Q: What are the two proteins, and how does the starting design sit?

A: The target is an Hpt domain-containing protein from Lachnospiraceae, possibly just one domain of it: MTEEMKRELEQAGIRTEQALERFMGNEMLLERFLKKFLDDPNYGKLMKAMEEGDPKRAFEAAHTLKGVAGNLSMEPLMDAAGRITEALRKDRWEEAEALKPRIRAVYEETAGALKRIF

The binder is a nanobody, starting as: QVKLEESGGGLVQAGRSLRLSCAASEHINGFFTMGWFRQAPGKERESVAVIINRDGYTSYADSVKGRFTISRDNAKKTLYLQMNSLKPEDTAVYYCAAVKPNSIAAMSWGQGTQVTVSS

Predicted complex (target, then binder):
């Protein structure tokens, strides 16, 4: 990865030095997994489950998305998915629904940055 | 706290093989990434082999590619490094390392095992 790519990732809220440590200093692996994130189904699964009113599937998707974002140090997305996860863990469906616009905005910003960089 | 303990090091002739083991105190499928590092005298610690546990994807240093194989046994909570066609330049202390998913915590390290390859 170039220094410019790292700077653009940081501007999108991706903590690249922290993520790189989790990949044991392997920049090629980090880049591979950042590219692979664009094919991760969990955002789509979350949106579908919320549209269908399925709290169990919404929780599973949000929890998994939080984990994927966390492993890539996508802090805004990890935070947004985590808030939905906690609302659903507490059976607070209306609170989770109110968080939908925020996670949509954060996901689109994160995925958009990855599409521009890769 | 994760405990990692390496074993299987020793003195071996060039061209021979060794298999290193790393016993973990927890199930290894609970880690995001595991790997082997080595540090030769007077040199910095360097990555040798890495495995992403969920996908089984592996990556190797160019200097060991084709000779070394990283693998794991989830039932035994053990990570392995098969080292074939050993060379004197493979002489180093070998360390096992692991990182949990979603953690900001630093890597967990083993204490190391010495591998010495004589010509």
């Amino acid at each position: 990865m170039t220094e410019e790519m790292k700077r653009e990732l940081e501007q999108a809220g991706i903590r690249t030095e922290q993520a790189l440590e989790r990949f044991m200093g392997n920049e090629m692996l980090l880049e591979r997994f950042l590219k692979k994130f664009l094919d991760d189904p969990n955002y789509g699964k979350l949106m579908k489950a919320m549209e269908e009113g399925d709290p169990k599937r919404a929780f599973e998707a949000a929890h998994t998305l939080k984990g994927v974002a966390g492993n890539l140090s996508m802090e805004p997305l990890m935070d947004a998915a985590g808030r939905i996860t906690e609302a659903l863990r507490k059976d607070r469906w209306e609170e989770a629904e109110a968080l939908k616009p925020r996670i949509r905005a954060v996901y689109e910003e994160t995925a958009g940055a990855l599409k521009r960089i890769f | 706290q994760v405990k990692l303990e390496e074993s299987g090091g020793g003195l071996v002739q060039a061209g021979r093989s060794l298999r290193l083991s790393c016993a973990a105190s927890e199930h290894i499928n609970g880690f995001f990434t595991m790997g082997w590092f080595r540090q030769a005298p007077g040199k910095e610690r360097e990555s040798v082999a890495v495995i992403i546990n969920r996908d089984g994807y592996t990556s190797y240093a160019d200097s060991v590619k084709g000779r070394f194989t990283i693998s794991r046994d989830n039932a035994k909570k053990t990570l392995y490094l098969q080292m074939n066609s050993l060379k004197p330049e493979d002489t180093a202390v070998y360390y096992c390392a692991a990182v949990k998913p979603n953690s900001i915590a630093a890597m967990s390290w083993g204490q190391g095992t010495q591998v010495t390859v004589s010509s």

Numbering runs sequentially along each chain, without an antibody scheme. All structures and binding effects here come from prediction, not laboratory measurement.

The site is mostly helical. The binder's CDR1 meets target Arg22, Phe23 and Asn71, while CDR2 lies against target Leu29, Arg32, Phe33 and Lys36. CDR3 reaches target Gln18 and Arg22, and binder Phe37, Val50 and Met107 gather around Met24, in a target loop. Each variant is compared with the template, the best design so far.

Q: Binder Phe32 rests against target Arg22, Phe23 and Asn71, and binder Asn102 touches Gly67 and hydrogen-bonds to Asn71. Is predicted binding gained or reduced with Phe32Asp and Asn102Ser?

A: Greatly reduced. No reliable pose emerges. Putting a charge where an aromatic ring meets target Phe23 is plausibly costly, though either substitution could be responsible.

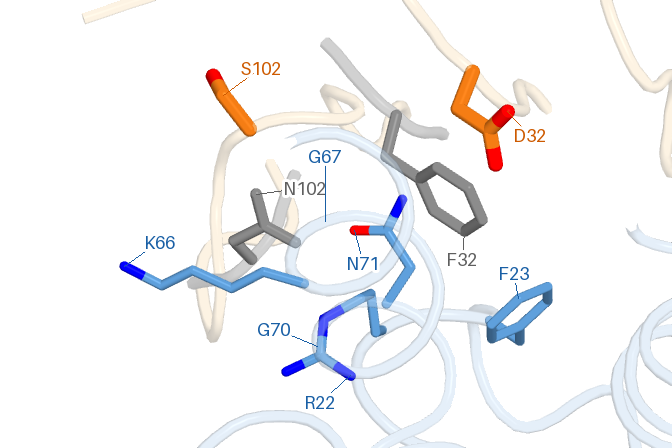
Phe32Asp and Asn102Ser near target Arg22, Phe23 and Asn71, with old side chains gray, new ones orange and target residues blue. Each close-up shows one of several predicted models, with close polar atoms joined by dashes; the text goes by what most predictions agree on, which may be fewer bonds.

Q: Binder Gly35 grazes target Met24, and binder Tyr57 lies against Leu29 and Arg32. With Gly35Met and Tyr57Leu, is the modelled hold any different?

A: Yes, it is far weaker, and the binder cannot be placed confidently. Methionine may not fit where glycine sits, or the tyrosine ring may be missed.

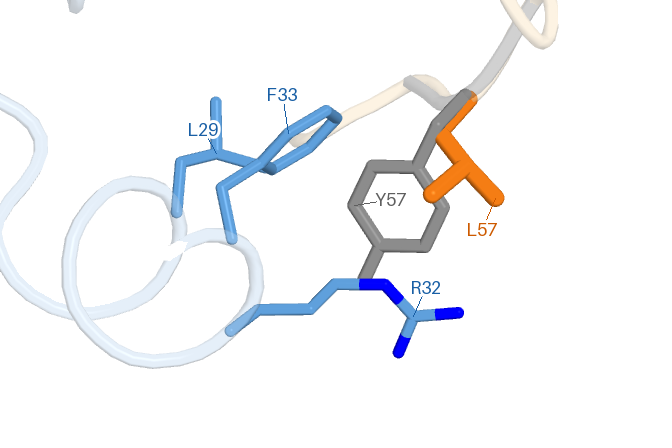
Tyr57Leu, laid onto the earlier design's pose, with target Leu29, Arg32 and Phe33.

Q: Binder Ile52 contacts target Phe23, Leu29 and Phe33, and binder Ile104 contacts Gln18. Following Ile52Leu and Ile104Leu, how does the binder compare with the template?

A: It is predicted to bind worse. Leu52 keeps the same partners, while Leu104 leaves target Gln18 and only brushes Arg22. That loss may matter, but target Met24 gains contacts, so the explanation is incomplete.

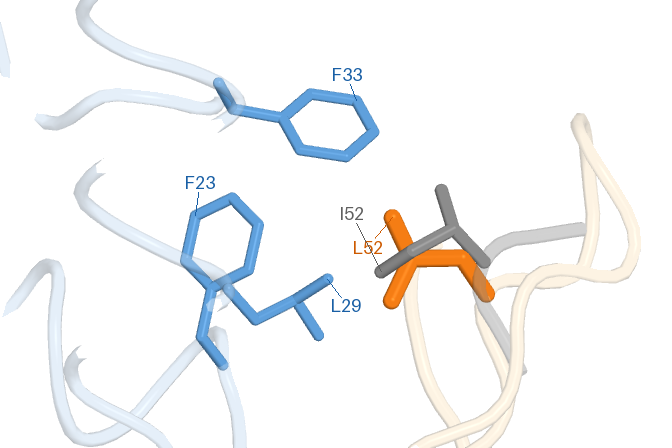
Ile52Leu with target Phe23, Leu29 and Phe33.

Q: Besides Ile52 on that hydrophobic patch, the binder has Ala105, without a steady partner, and Met107, against target Met24. What's the computed effect of Ile52Val, Ala105Pro and Met107Thr?

A: Positive, and this becomes the template. Val52 keeps the patch, Pro105 settles against target Gln18, Glu21 and Arg22, and Thr107 hydrogen-bonds to Glu21. Binder Ala97 now touches Met24. The added CDR3 contacts probably help, and proline may stiffen the loop, but no substitution is isolated.

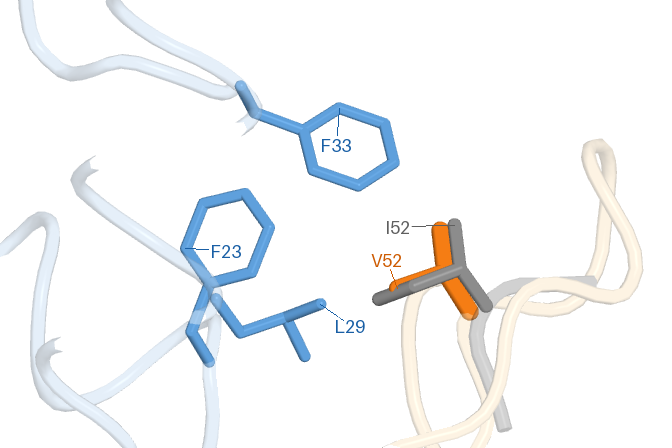
Ile52Val with target Phe23, Leu29 and Phe33.

Q: Binder Ile28 has no steady contact, while Phe32 sits against target Arg22, Phe23 and Asn71. Is predicted binding gained or reduced with Ile28Phe and Phe32Leu?

A: Reduced. Phe28 finds no partner, and Leu32 keeps the ring's neighbours. However, binder Val52 loses target Phe23, Pro105 loses Gln18, and Ser103 loses its backbone hydrogen bond to Arg22. Perhaps the aromatic ring helps seat the other loops.

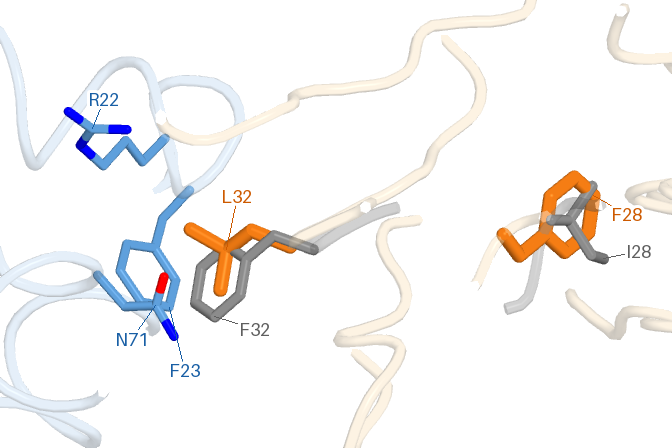
Phe32Leu and Ile28Phe with target Arg22, Phe23 and Asn71.

Q: Binder Gly35 still skims target Met24. Binder Tyr57 now touches Leu29, Arg32 and Phe33, and hydrogen-bonds to Arg32. Do Gly35Gln and Tyr57Asp change the modelled hold?

A: Yes, it falls sharply, leaving no dependable pose. Aspartate ought to suit the nearby positive charges, so suspicion leans toward crowding at binder position 35.

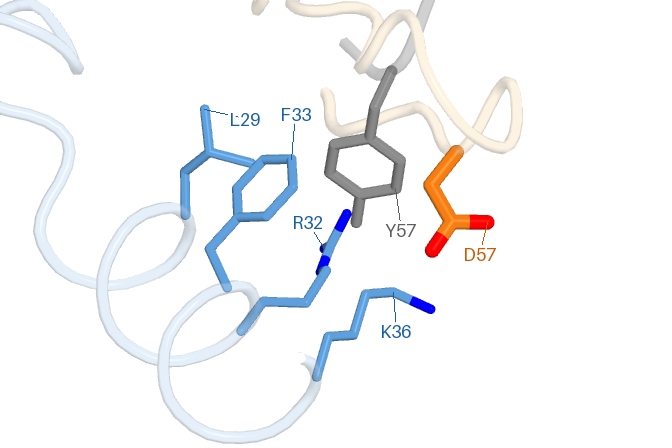
Tyr57Asp with target Leu29, Arg32, Phe33 and Lys36.

Q: Following Gly35Ser and Tyr57His, at those same positions and contacts, how does the binder compare?

A: It is predicted to bind far worse, again without a trustworthy placement. Even serine may be too large beside target Met24, although every Gly35 variant also changes Tyr57.

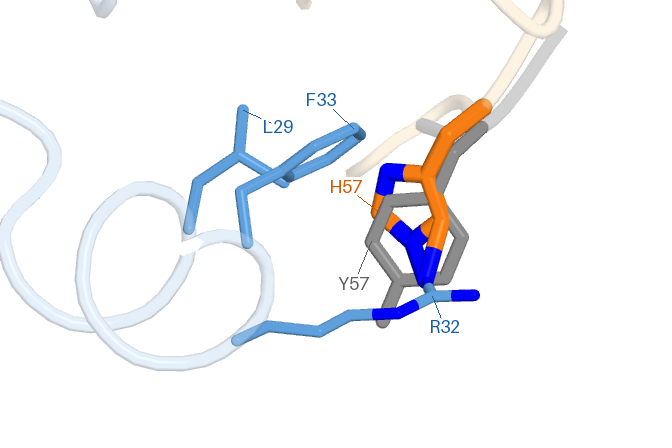
Tyr57His with target Leu29, Arg32 and Phe33.

Q: Binder Val99 contacts target Arg22 and Met24, while Asn102 now only brushes Arg22, Gly67 and Asn71. What's the computed effect of Val99Asp and Asn102Trp?

A: Neutral, so the template stays. Asp99 forms a salt bridge with target Arg22 but leaves Met24, and Trp102 reaches target Lys66 and Met78. Losses elsewhere, including binder Ser103's hydrogen bond, may cancel those gains.

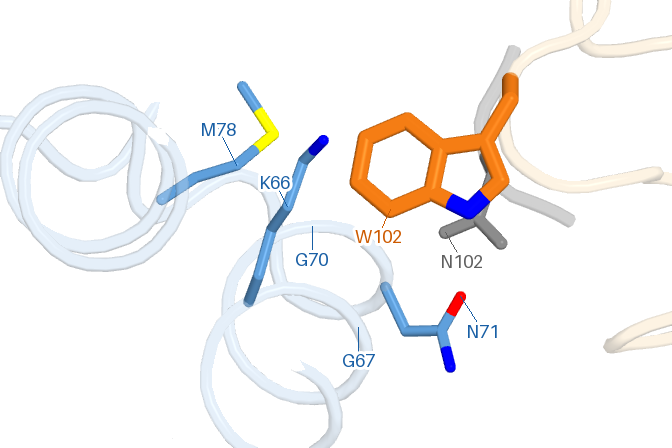
Asn102Trp with target Lys66, Gly67, Asn71 and Met78.

Q: Binder Tyr57 lies across target Leu29, Arg32 and Phe33, and Ser103's backbone bonds to Arg22. Is predicted binding gained or reduced with Tyr57Glu and Ser103Pro?

A: Neither; it's about the same. Glu57 forms salt bridges with target Arg32 and Lys36 and still touches Phe33, while Pro103 preserves the backbone bond. Charge pairing apparently can substitute for the ring.

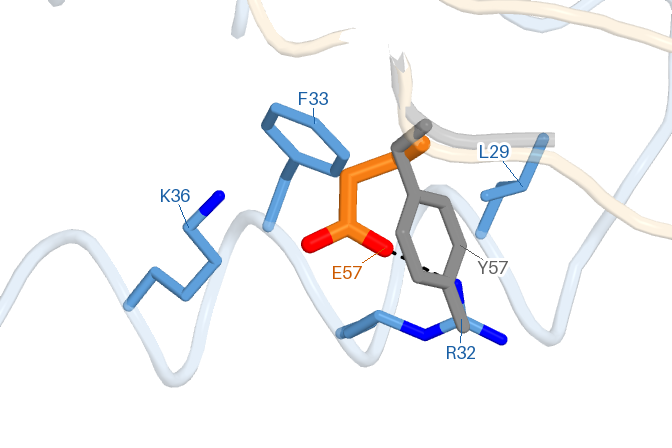
Tyr57Glu with target Leu29, Arg32, Phe33 and Lys36.

Q: The template still has Tyr57 there, beside Thr58, which lacks a steady partner. With Tyr57Asp and Thr58Ala, is the modelled hold any different?

A: Yes, it holds on better, and both substitutions carry forward. Asp57 pairs with target Lys36 and touches Phe33, while Ala58 lightly meets Leu29 and Arg32. An acid seems to suit this basic edge. Since Asp57 is accommodated here, Gly35Gln looks the likelier cause of the earlier collapse.

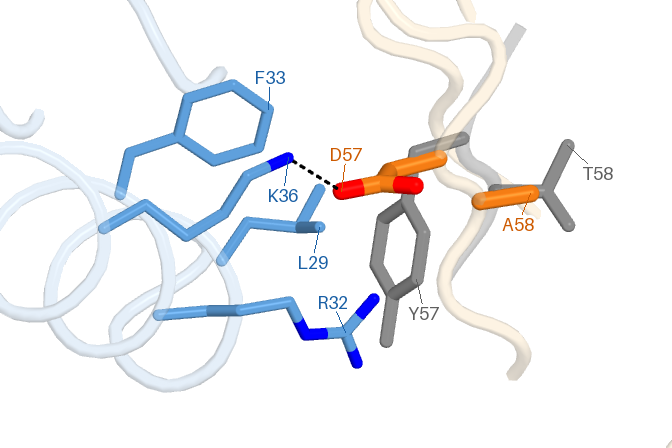
Tyr57Asp and Thr58Ala with target Leu29, Arg32, Phe33 and Lys36.

Q: Binder Thr33 hydrogen-bonds to target Arg22's backbone and touches Phe23 and Met24. Binder Pro105 meets Gln18, Glu21 and Arg22. Following Thr33Ser and Pro105Tyr, how does the binder compare?

A: It is expected to bind worse. Ser33 keeps the hydrogen bond but, lacking threonine's methyl group, loses the packing. Tyr105 makes no lasting contact. Both losses could contribute.

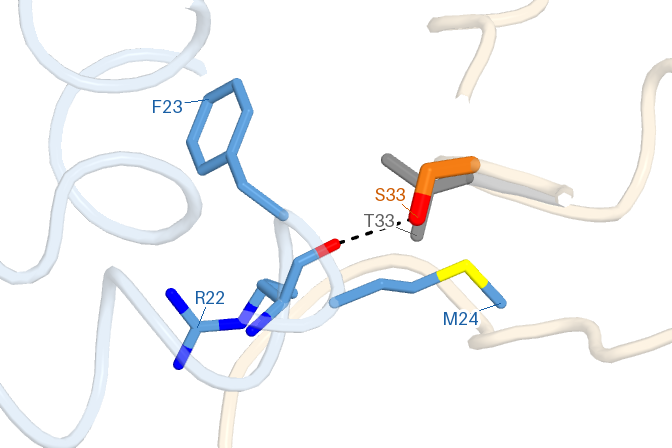
Thr33Ser with target Arg22, Phe23 and Met24.

Q: Binder Asn53 has no steady partner, and Asp55 touches target Phe33 and forms a salt bridge with Lys36. What's the computed effect of Asn53Ile and Asp55Ala?

A: Positive, making this the template. Ala55 keeps target Phe33 but gives up the salt bridge, while binder Asp57 adds one with Arg32. Removing a neighbouring negative charge may let Asp57 serve both basic residues. Ile53 stays off the target, so contacts don't explain any part it plays.

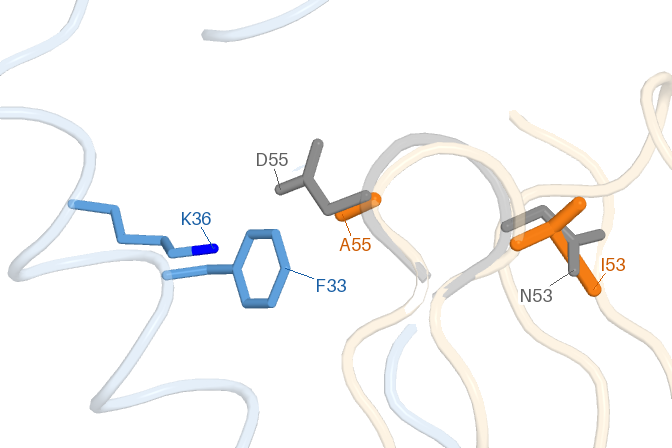
Asp55Ala and Asn53Ile with target Phe33 and Lys36.

Q: Binder Val50 contacts target Met24 and Leu29, and Ala58 skims Leu29 and Arg32. Is predicted binding gained or reduced with Val50Met and Ala58Pro?

A: Greatly reduced. Met50 additionally reaches target Phe23 and Asn26, but Pro58 has no steady contact. Binder Asp57 loses target Phe33 and Lys36, and Ser59 loses Leu29. Extra bulk or proline's backbone constraint probably displaces this stretch of CDR2.

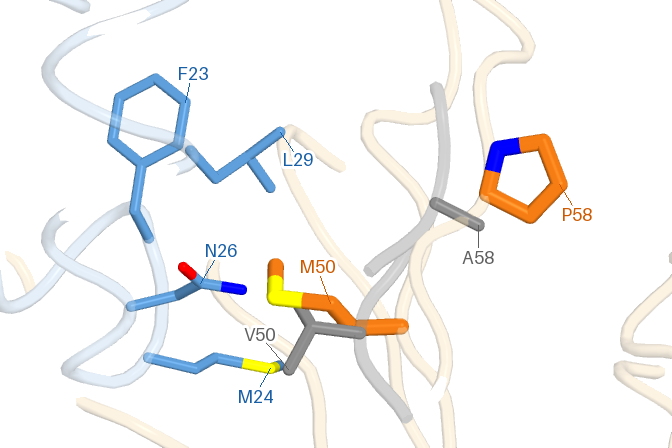
Val50Met and Ala58Pro with target Phe23, Met24, Asn26 and Leu29.

Q: Binder Ser59 hydrogen-bonds to target Asn26 and touches Leu29, and Pro105 still meets Gln18, Glu21 and Arg22. Do Ser59Met and Pro105Asn change the modelled hold?

A: Not really, and the template stays. Met59 trades the hydrogen bond for packing against target Asn26, Met28 and Leu29. Asn105 touches Glu21 and makes a backbone hydrogen bond to it. These exchanges seem to balance, suggesting proline isn't essential.

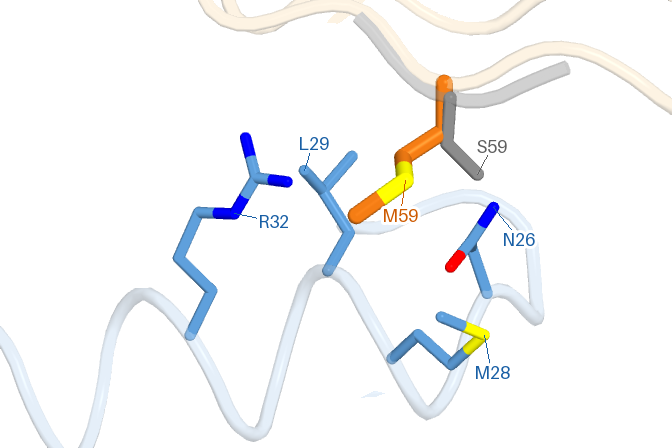
Ser59Met with target Asn26, Met28 and Leu29.

Q: Binder Pro101 only grazes target Asn71, and Pro105 has its usual partners. Following Pro101Tyr and Pro105Tyr, how does the binder compare?

A: It is predicted to bind worse. Tyr101 touches target Gly67 and hydrogen-bonds to Asn71, but Tyr105 again comes away from the target. Both variants carrying it decline, suggesting its ring is too bulky there.

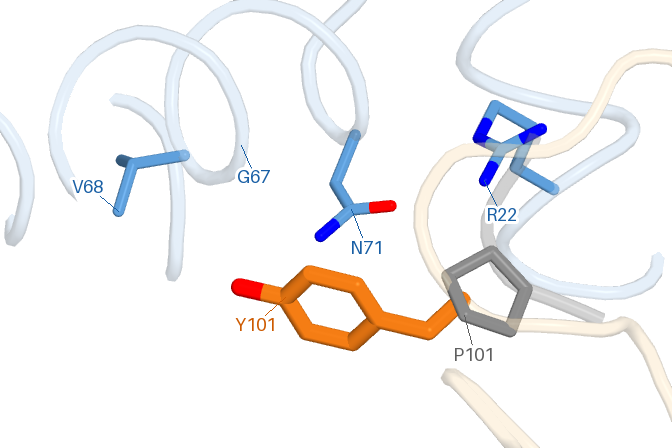
Pro101Tyr with target Arg22, Gly67 and Asn71.

Q: Binder Gly30 has no steady contact, and Ser103 bonds through its backbone to target Arg22. What's the computed effect of Gly30Arg and Ser103Pro?

A: Neutral, so neither is kept. Arg30 finds no partner and Pro103 retains the bond, which evidently doesn't need serine's side chain. Binder Val52 loses target Leu29 and Val99 loses Arg22, at little apparent cost.

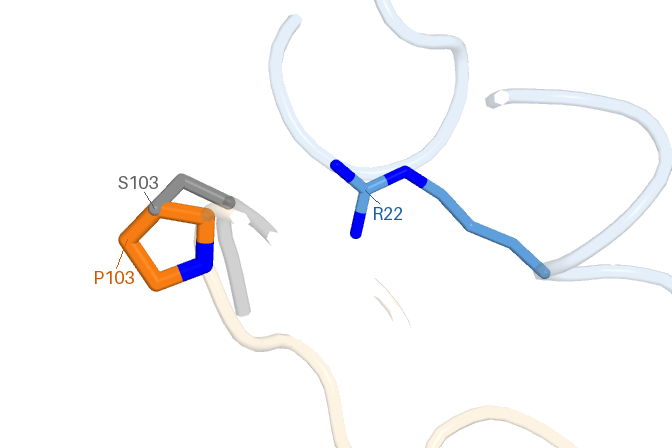
Ser103Pro with target Arg22.

Q: Which design is best overall?

A: The template carrying Ile52Val, Asn53Ile, Asp55Ala, Tyr57Asp, Thr58Ala, Ala105Pro and Met107Thr. It has a confident modelled interface and is predicted to bind far better than the start: QVKLEESGGGLVQAGRSLRLSCAASEHINGFFTMGWFRQAPGKERESVAVIVIRAGDASYADSVKGRFTISRDNAKKTLYLQMNSLKPEDTAVYYCAAVKPNSIPATSWGQGTQVTVSS

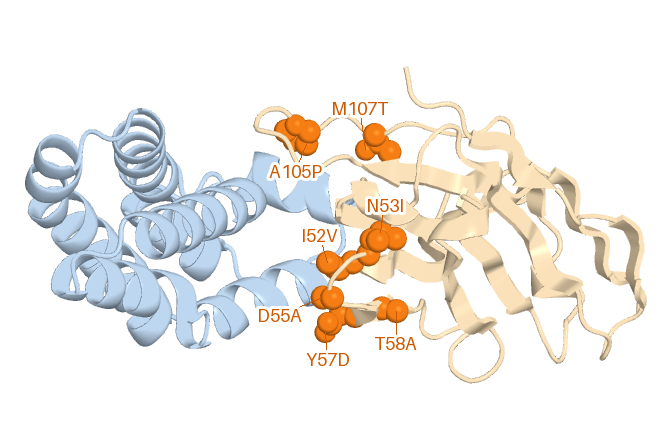
The whole final complex, target pale blue and binder pale orange, with side chains that differ from the start as orange spheres.

Q: What does this target want from a binder?

A: The predictions favor hydrophobic cover for target Phe23, Met24, Leu29 and Phe33: an aromatic ring at binder position 32, with Phe37 and compact Val50, Val52, Ala55, Ala97 and Val99. Target Arg22 takes hydrogen bonds from binder Thr33 and the backbone at 103. Target Arg32 and Lys36 suit a single acid at binder position 57, with alanine at 58. Binder Ser59 supplies a hydrogen bond to target Asn26, though methionine seems tolerated, and position 105 suits a modest side chain, such as proline, against target Glu21.

The predictions disfavor replacing binder Gly35 or Phe32, tyrosine at 105, and Met50 together with Pro58. Because substitutions always come in groups, each single-position preference remains an inference.